Mutating an antibody Fv against a Streptomyces DUF2829 protein

The target was a DUF2829 domain-containing protein from Streptomyces: MQALAEQAKHREEGMLHPTVDSMDYSEALRALKSGCCITRASWLEPGKYVYWVPPSSKRTPDGEVRDFVGYAVFVRPHKGERGGAEPWLPSFDALNADDWEIVDFGT

The starting binder was an antibody Fv made of a VH and a VL chain: VH: EVQLVQSGAEVKKPGESLKISCKGSGYDFLFSWIGWVRQMPGKGLEWMGIIFPFASYIKYSPSFQGQVTISADKSITTAYLQWSSLKASDTAMYYCARLYTYNGRRTAHWGQGTLVTVSS VL: DIVMTQTPLSSPVTLGQPASISCRSSQSLVDFLGRTELYWLQQRPGQPPRLLIYEVSKRASGVPDRFSGSGAGTDFTLKISRVEAEDVGVYYCMQFLNLRLTFGGGTKVEIK

Co-folded model of the target and the binder:
């Protein structure tokens, strides 16, 4: 996952491999669940991206093992002193967007 | 059933071009990683590069960067490995491999291999 | 690239006896989800490679339980508890961290 951010930066700078210019959200979601990170071209602040946490089984406070669904996480690396990351649901704007791209973090 | 079927063996001379293929079936080709692996006679496995076909995102091994071209044709679910000018040292078995991750689950499948022989 | 170092190069084994193969990575193979991206492959003579073990210790479908993987950090082991004739071949460790596949040099298992 870390390598994808560096390669996305290099691709944006014209230094790495060409990729698909954009995706709609349905395609982006498939890429996301396939282990890619995704971003939008319209997100002006560099380094914002979304990644996927897959389903897992974990114990809840009642002591029972539960099946947790997967979920998206949105990363804002320049929020505050250390950046931020939060569980994320797409807005209607995100659902309707067609400027999604795969993030390349490099090697 | 997931299958990766590679093109047939090739006998070539140094300096000739070559494009070998790996046709996948029985899975979501666009959203699978396809890797190319070289095995020189009597030697181990060396990765050459990997492609995510939907995005045409390609990552090459440093040893093979600039030496080969990896590509895919989405419409016929086929990945390619290509040389513009073969050398005798390119004589090897070449495998394609599907590396799939979806929602945390992982699996891998291998093609049968394509023997490339380059000699004068 | 992450370097994968396998030992031994060759492992001649008496039929029915155990075999043990070591793999060392040049850096941690733990991804951002805490999963260790270490795999074991089997290549029987004249055949393509086949996945045996993923995530250090998880057996792939159809792999007999005599194959087990273990390890942590940078040191990993594949064990065959009772070697059978069909287990002859070359075994590779492999990693897939950062979308780069690198392989160990291979360990030849043969019946002596």
């Amino acid at each position: 996952m870390q390598a994808l951010a560096e390669q996305a930066k290099h691709r944006e700078e014209g230094m790495l491999h060409p990729t698909v210019d954009s995706m709609d959200y349905s395609e982006a979601l498939r890429a996301l669940k396939s282990g890619c990170c995704i971003t939008r071209a319209s997100w002006l602040e560099p380094g914002k991206y979304v990644y996927w946490v897959p389903p897992s089984s974990k114990r809840t406070p009642d002591g029972e093992v539960r099946d947790f669904v997967g979920y998206a996480v949105f990363v804002r690396p320049h929020k505050g002193e250390r950046g931020g990351a939060e569980p994320w649901l797409p807005s209607f704007d995100a659902l309707n967007a067609d400027d999604w791209e795969i993030v390349d973090f490099g090697t | 059933e997931v299958q990766l079927v590679q093109s047939g063996a090739e006998v070539k001379k140094p300096g000739e071009s070559l494009k070998i293929s790996c046709k996948g079936s029985g899975y979501d080709f666009l959203f699978s990683w396809i890797g190319w692996v070289r095995q020189m006679p009597g030697k181990g496995l060396e990765w050459m590069g990997i492609i995510f076909p939907f995005a045409s995102y390609i990552k090459y091994s440093p040893s093979f960067q600039g030496q080969v071209t990896i590509s895919a044709d989405k419409s016929i679910t086929t990945a390619y490995l290509q040389w513009s000018s073969l050398k005798a040292s390119d004589t090897a078995m070449y495998y394609c491999a599907r590396l799939y991750t979806y929602n945390g689950r992982r699996t891998a499948h291998w093609g049968q291999g394509t023997l490339v022989t380059v000699s004068s | 690239d992450i370097v994968m170092t396998q030992t031994p190069l060759s492992s001649p084994v008496t039929l029915g006896q155990p075999a043990s193969i070591s793999c060392r990575s040049s850096q941690s193979l733990v991804d951002f989800l805490g999963r260790t991206e270490l795999y074991w492959l089997q290549q029987r003579p004249g055949q393509p490679p086949r996945l045996l073990i993923y995530e250090v210790s998880k057996r792939a479908s159809g792999v007999p339980d005599r194959f087990s993987g273990s390890g942590a950090g940078t040191d990993f082991t594949l064990k065959i508890s009772r070697v059978e004739a069909e287990d002859v071949g070359v075994y590779y460790c492999m990693q897939f961290l950062n979308l780069r596949l690198t392989f160990g040099g291979g360990t030849k298992v043969e019946i002596k």

Every structure and binding outcome described here was computed, and none was measured. Residues are numbered sequentially along each chain, without an antibody numbering scheme. Binder residues carry a VH or VL label, and unlabelled residues belong to the target.

Let us begin with the site. It centred on a helical stretch of the target bearing E27, R30, A31, K33 and S34, which all three VH binding loops reached. CDR-H1 formed a salt bridge from VH D28 to target R30. CDR-H2 extended from the helix to target V20, M23, I102 and D104, while CDR-H3 and CDR-L1 shared the segment from target Y51 to P55. Each trial was compared with the working design, meaning the best variant up to that point.

The first trial was VH K59R in CDR-H2, which left predicted binding where it was. The lysine had only grazed target T107, and the arginine was similarly marginal beside Q7 and D104. The pose shifted, giving VH K74 a salt bridge to target D21 and taking VH T101 off S34. The mutation was not kept.

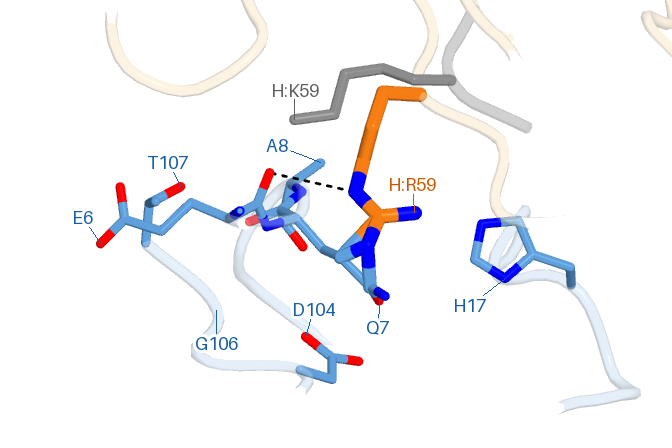
VH K59R near target Q7, D104 and T107, with the old side chain in gray, the new one in orange and target residues in blue. The close-ups each come from a single predicted structure, whose polar contacts are dashed; only those that persist from model to model count as bonds in the text.

Next came VL N98S in CDR-L3, which our calculations indicated was neutral toward complex formation. The asparagine had no consistent contact, and the serine merely brushed target T107. Exchanging small polar residues at the rim apparently mattered little, and the asparagine stayed.

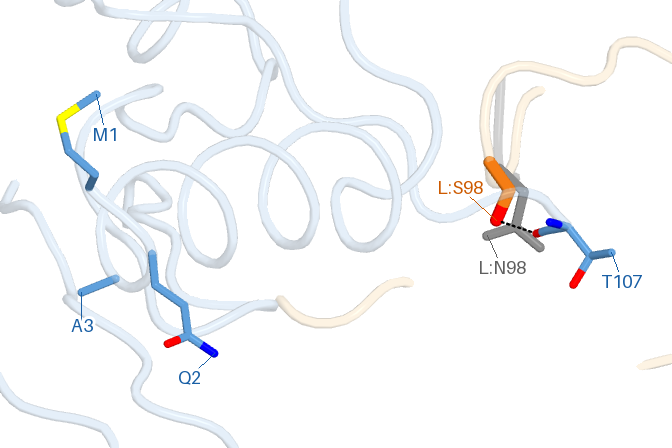
VL N98S with target M1, Q2, A3 and T107.

At the neighbouring position, the model suggested that VL L99H likely enhanced binding. The leucine had not engaged the target reliably, whereas the histidine just reached G35, past the end of the helix. Elsewhere, VH F31 gained a backbone hydrogen bond to target S34. So faint a direct contact hardly explained the result, and an adjustment of the wider interface may have contributed. VL L99H entered the working design.

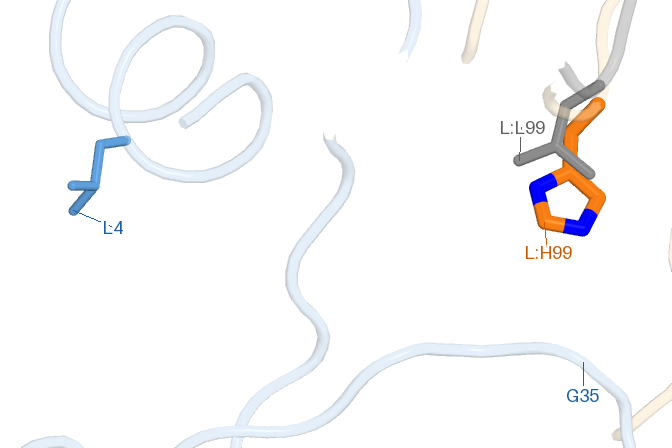
VL L99H with target L4 and G35.

With VH W33I in CDR-H1, the modelled binder plausibly bound the target worse. The tryptophan had lightly touched target S34 and C36, and isoleucine made no lasting contact. That small loss was an incomplete explanation, though the broad indole ring may also have supported the surrounding loops. The tryptophan was retained.

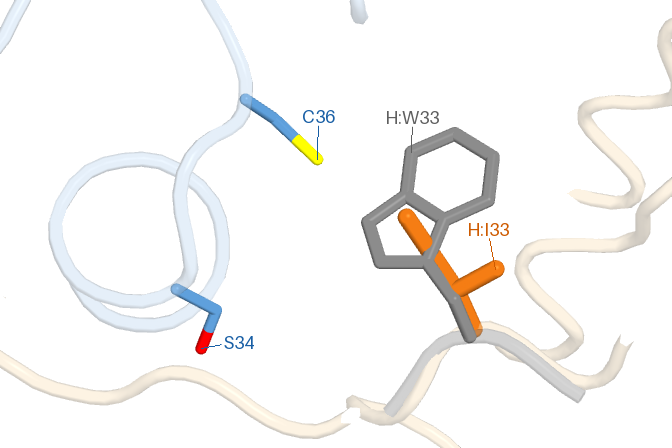
VH W33I beside target S34 and C36.

VH K59R was then tried again, now alongside VL H99, and the binder bearing it was predicted to perform like the working design. In this background the lysine formed a salt bridge with target D104, and arginine did the same. Either positive side chain seemed able to serve that carboxylate, and lysine remained.

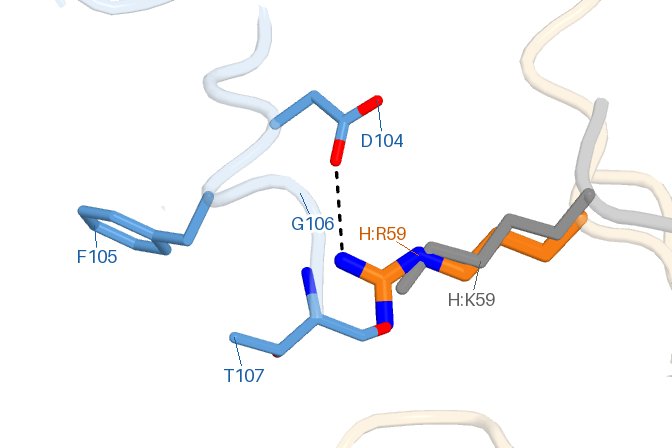
VH K59R with the target segment from D104 to T107.

Placing VH F31S in CDR-H1 did not move predicted binding. The phenylalanine had lain across target E27, R30 and A31, with its backbone hydrogen bond to S34. Serine replaced all this with a hydrogen bond to R30. Meanwhile VH T101 traded packing against target S34 for a hydrogen bond to its backbone, VL H99 settled against G35, and VH F52 left C36 and I102. The gains and losses may have balanced, and the mutation was set aside.

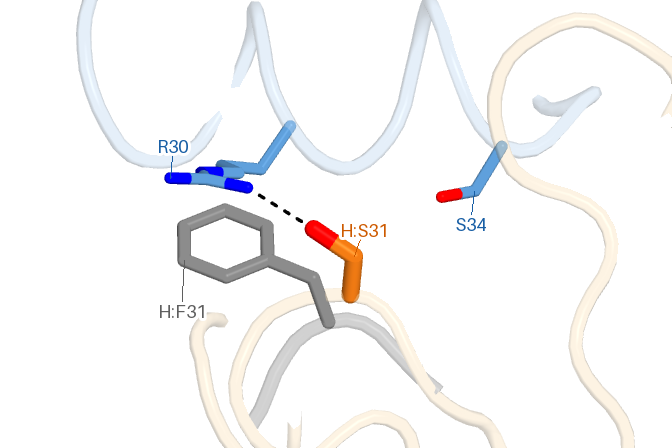
VH F31S near target R30 and S34, with the old binder laid onto the new pose.

In CDR-L1, the calculations found VL L33I neutral for forming the complex. Leucine and isoleucine both rested against target Y51, V53 and P54, suggesting that this surface was indifferent to where the side chain branched. The working design kept leucine.

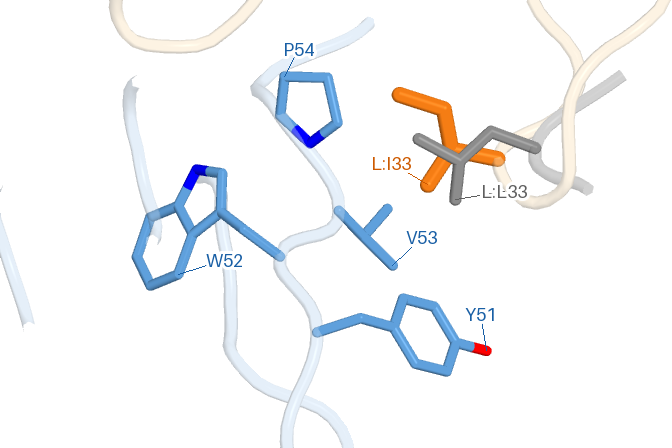
VL L33I against target Y51, W52, V53 and P54.

The next trial combined VH F31L with VL L33W, and according to the model the pair likely diminished binding. The new leucine touched only target R30, giving up E27, A31 and the hydrogen bond to S34. The tryptophan kept its position's existing contacts and added target W52. VH F54 reached target R30 and VH T101 bonded to the S34 backbone, but VH F52 left C36 and I102, and VH D28 lost its salt bridge to R30. Since the same VH F52 losses had been tolerated with VH F31S, the salt bridge was a more likely cause, although neither mutation could be blamed alone. Both were dropped.

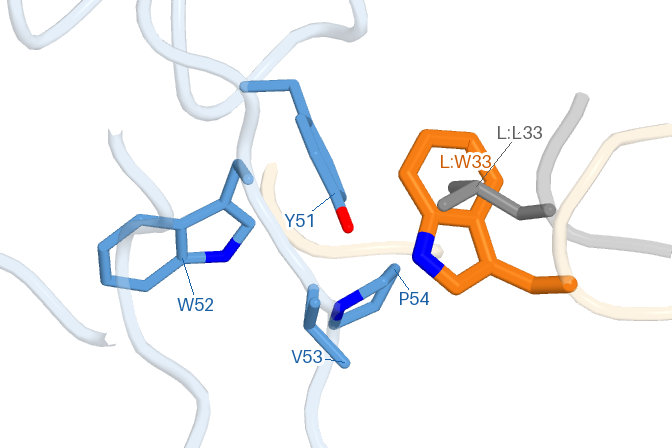
VL L33W against target Y51, W52, V53 and P54.

With VL L33N in place, predicted binding was plausibly the same as before. Asparagine gave up the leucine's contacts with target Y51 and V53, stayed against P54, and hydrogen-bonded to the backbone of W52. A polar bond to the strand could apparently stand in for some nonpolar contact. Leucine again stayed.

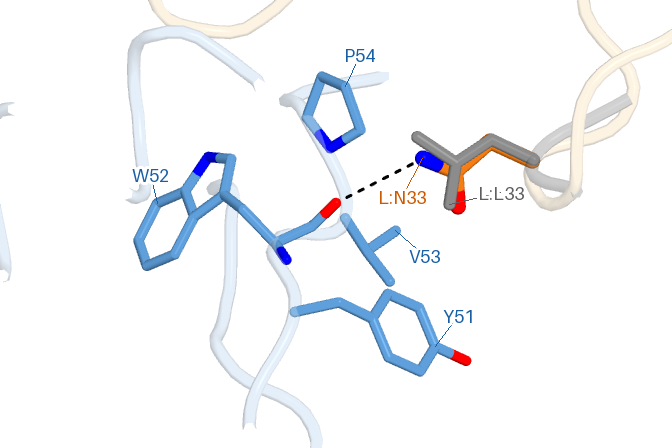
VL L33N beside the target segment from Y51 to P54.

Back in CDR-H2, the binder bearing VH Y57D matched the working design in the predictions. Tyrosine had both leaned on target D104 and hydrogen-bonded to it, while aspartate only skimmed T19. One might have expected a penalty for putting an acid near D104, but the binder took a different pose, so the local contacts did not explain the tie. The mutation was not adopted.

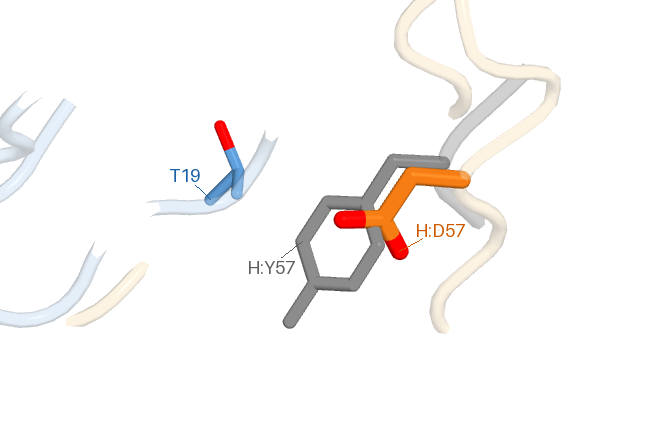
VH Y57D near target T19, with the old binder superimposed on the new pose.

Introducing VH G104L into CDR-H3 left computed binding unchanged. Glycine had been just within reach of target P54, and leucine found no regular partner. Around it, VH Y102 gained contact with target G35 and W52, and VL H99 took over from VH Y57 in hydrogen-bonding to D104. VH T101 came off target S34, and VH N103 lost its backbone hydrogen bond with K33. The larger residue seemed only to redistribute contacts, and glycine was kept.

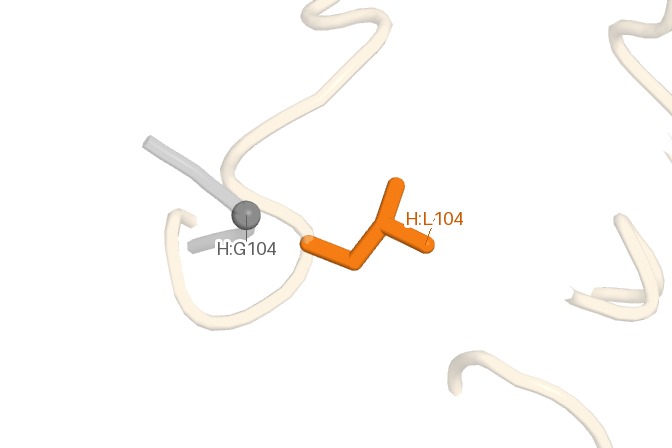
VH G104L with the old binder laid onto the new pose and no target residue close enough to be drawn.

Our calculations indicated that VH F54V, in CDR-H2, strongly favored complex formation. Phenylalanine had covered target M23 and E27. Valine kept only E27, and its neighbour VH A55 now met M23. VL H99 also gained a hydrogen bond to target D104, while VH F31 lost its backbone bond to S34. A reasonable inference is that the ring had been too bulky here, and that a compact, branched side chain let the loop sit closer to the target. VH F54V joined VL L99H in the working design.

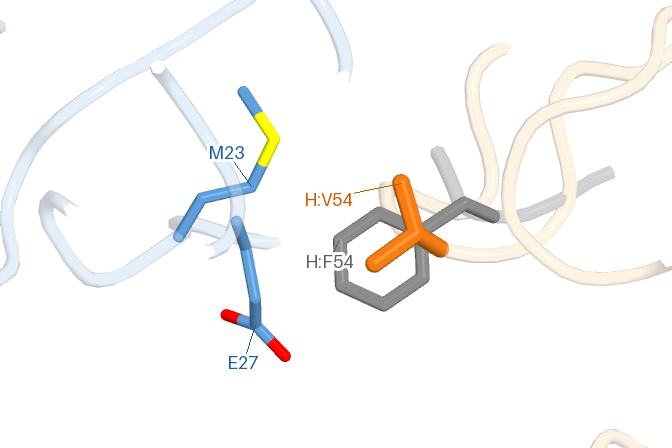
VH F54V beside target M23 and E27.

By the model's account, VH Y57F likely had no effect on binding. Removing the hydroxyl removed the hydrogen bond to target D104, and contact with V20 went too, but the ring remained against I102 and D104. VL H99 also lost its bond to target D104. Those hydrogen bonds appeared to contribute little, as often happens where water can replace them. Tyrosine was retained.

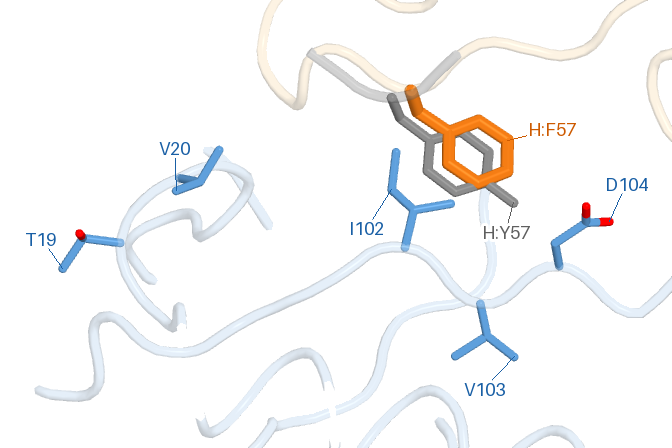
VH Y57F with target T19, V20, I102, V103 and D104.

With VH F52V in the same loop, the binder plausibly held the target less well in the prediction. Phenylalanine had spanned target A31, S34, C36 and I102, whereas valine reached only C36 and I102. Also lost were the VH Y57 bond to target D104, the VH T101 contact with S34 and the VH N103 backbone bond with K33. The substitution that had helped at VH 54 thus hurt at VH 52, probably because this position needed the ring's reach to meet the helix. Phenylalanine stayed.

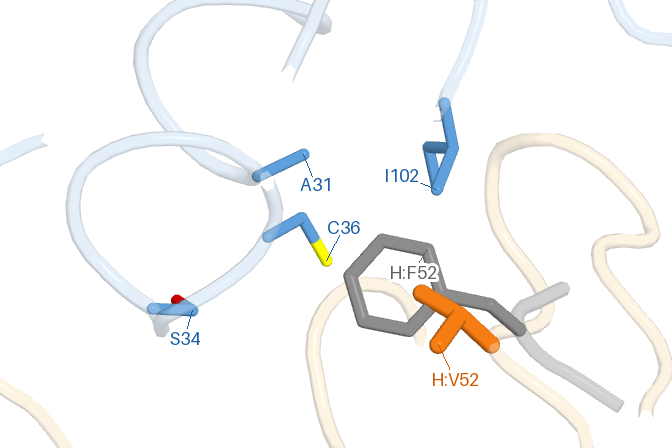
VH F52V among target A31, S34, C36 and I102.

The binder bearing both VH Y100D in CDR-H3 and VL H99F in CDR-L3 was predicted to outperform the working design. The tyrosine had hydrogen-bonded to target R30, and the aspartate had no persistent contact, so no new salt bridge explained the gain. In VL, the histidine's bond to target D104 gave way to a phenyl ring lying against G35. VH T101 switched from packing against target S34 to bonding with its backbone. Glycine leaves the main chain accessible to a flat ring, which may have helped, but neither mutation was tested alone. Both were carried forward.

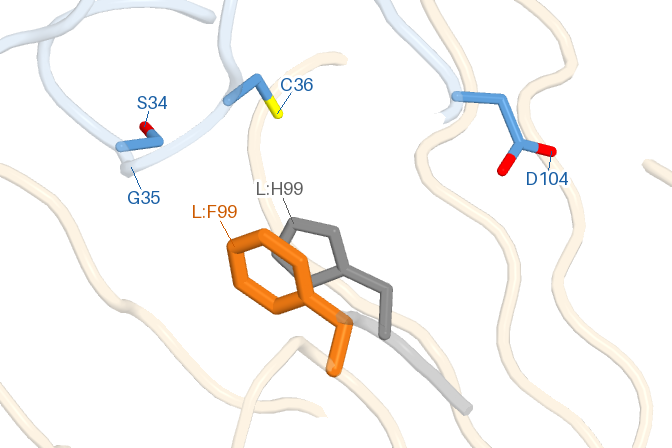
VL H99F with target S34, G35, C36 and D104.

Placed together in the working design, VH I58T in CDR-H2 and VH N103D in CDR-H3 shifted predicted binding unfavorably. Isoleucine had rested on target P18. Asparagine had made a backbone-to-backbone hydrogen bond with target K33, bonded to W52 and touched P55. Neither replacement maintained any contact. VL L33 also left target V53 and VL F99 left G35, though VH Y102 gained S34. A charged carboxylate is harder to strip of water than an amide, and threonine offers less nonpolar surface than isoleucine, so either change could have contributed. Neither was kept.

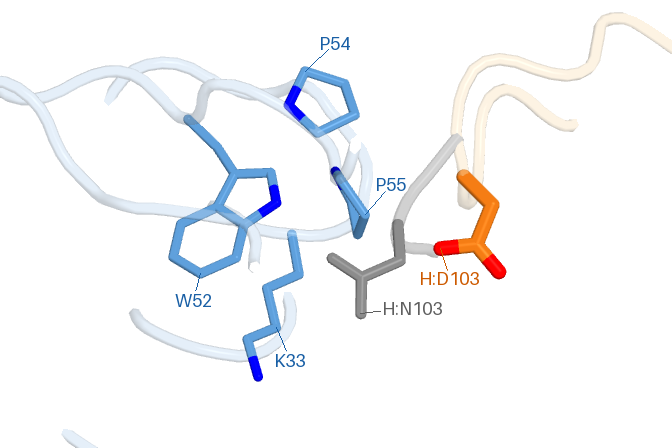
VH N103D with target K33, W52, P54 and P55.

Returning to CDR-H1, our calculations rated VH F31Y as neutral toward complex formation. Both rings lay against target E27 and R30, and the added hydroxyl found no new partner. Phenylalanine remained.

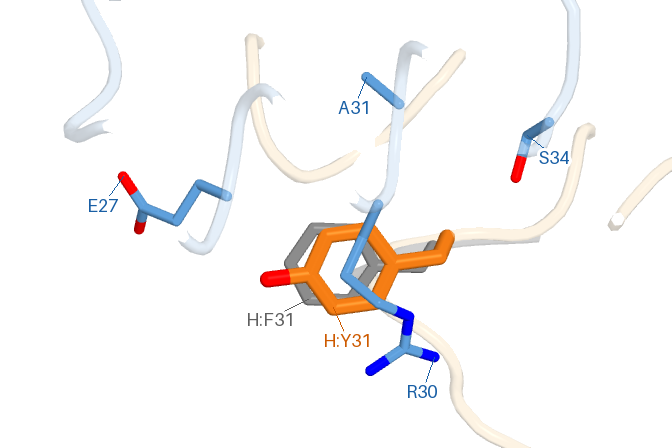
VH F31Y beside target E27, R30, A31 and S34.

The best design overall therefore carried VH F54V, VH Y100D and VL L99F, the last reached by way of histidine. It was predicted to bind far better than the starting design, and its interface was modelled with confidence.

Its sequence was: VH: EVQLVQSGAEVKKPGESLKISCKGSGYDFLFSWIGWVRQMPGKGLEWMGIIFPVASYIKYSPSFQGQVTISADKSITTAYLQWSSLKASDTAMYYCARLDTYNGRRTAHWGQGTLVTVSS VL: DIVMTQTPLSSPVTLGQPASISCRSSQSLVDFLGRTELYWLQQRPGQPPRLLIYEVSKRASGVPDRFSGSGAGTDFTLKISRVEAEDVGVYYCMQFLNFRLTFGGGTKVEIK

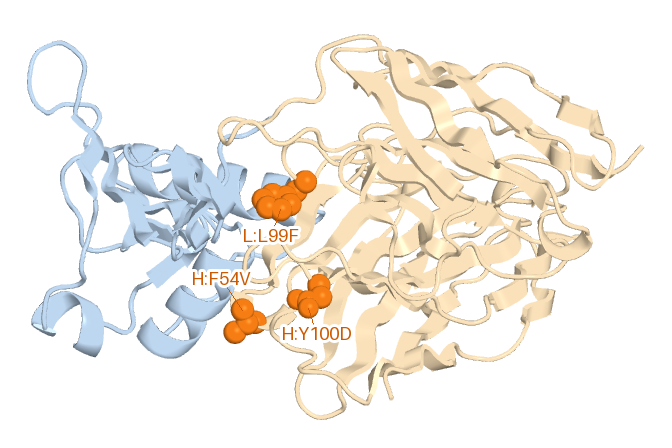
The whole final complex, with the target in pale blue, the binder in pale orange and the side chains that differ from the start as orange spheres.

So what did this target want from a binder? The predictions favored nonpolar side chains of the appropriate size around its helix: an aromatic ring at VH 52 against target A31, S34 and C36, a compact valine at VH 54 against M23 and E27, and tryptophan at VH 33 beside C36. They also favored phenylalanine at VL 99, over target G35, when paired with aspartate at VH 100. Around this centre, the best model placed charges opposite their complements, with VH D28 at target R30, VH K59 at D104 and VH K74 at D21. It also kept VH N103 bonded to target K33 and W52, and VH I58 against P18.

The predictions were more permissive at the edges. They accepted serine or tyrosine at VH 31, isoleucine or asparagine at VL 33, phenylalanine at VH 57 and arginine at VH 59, without rewarding any of them. They argued against a bulky phenylalanine at VH 54, against replacing the rings at VH 33 or VH 52 with smaller branched side chains, and against the combinations of VH F31L with VL L33W and VH I58T with VH N103D.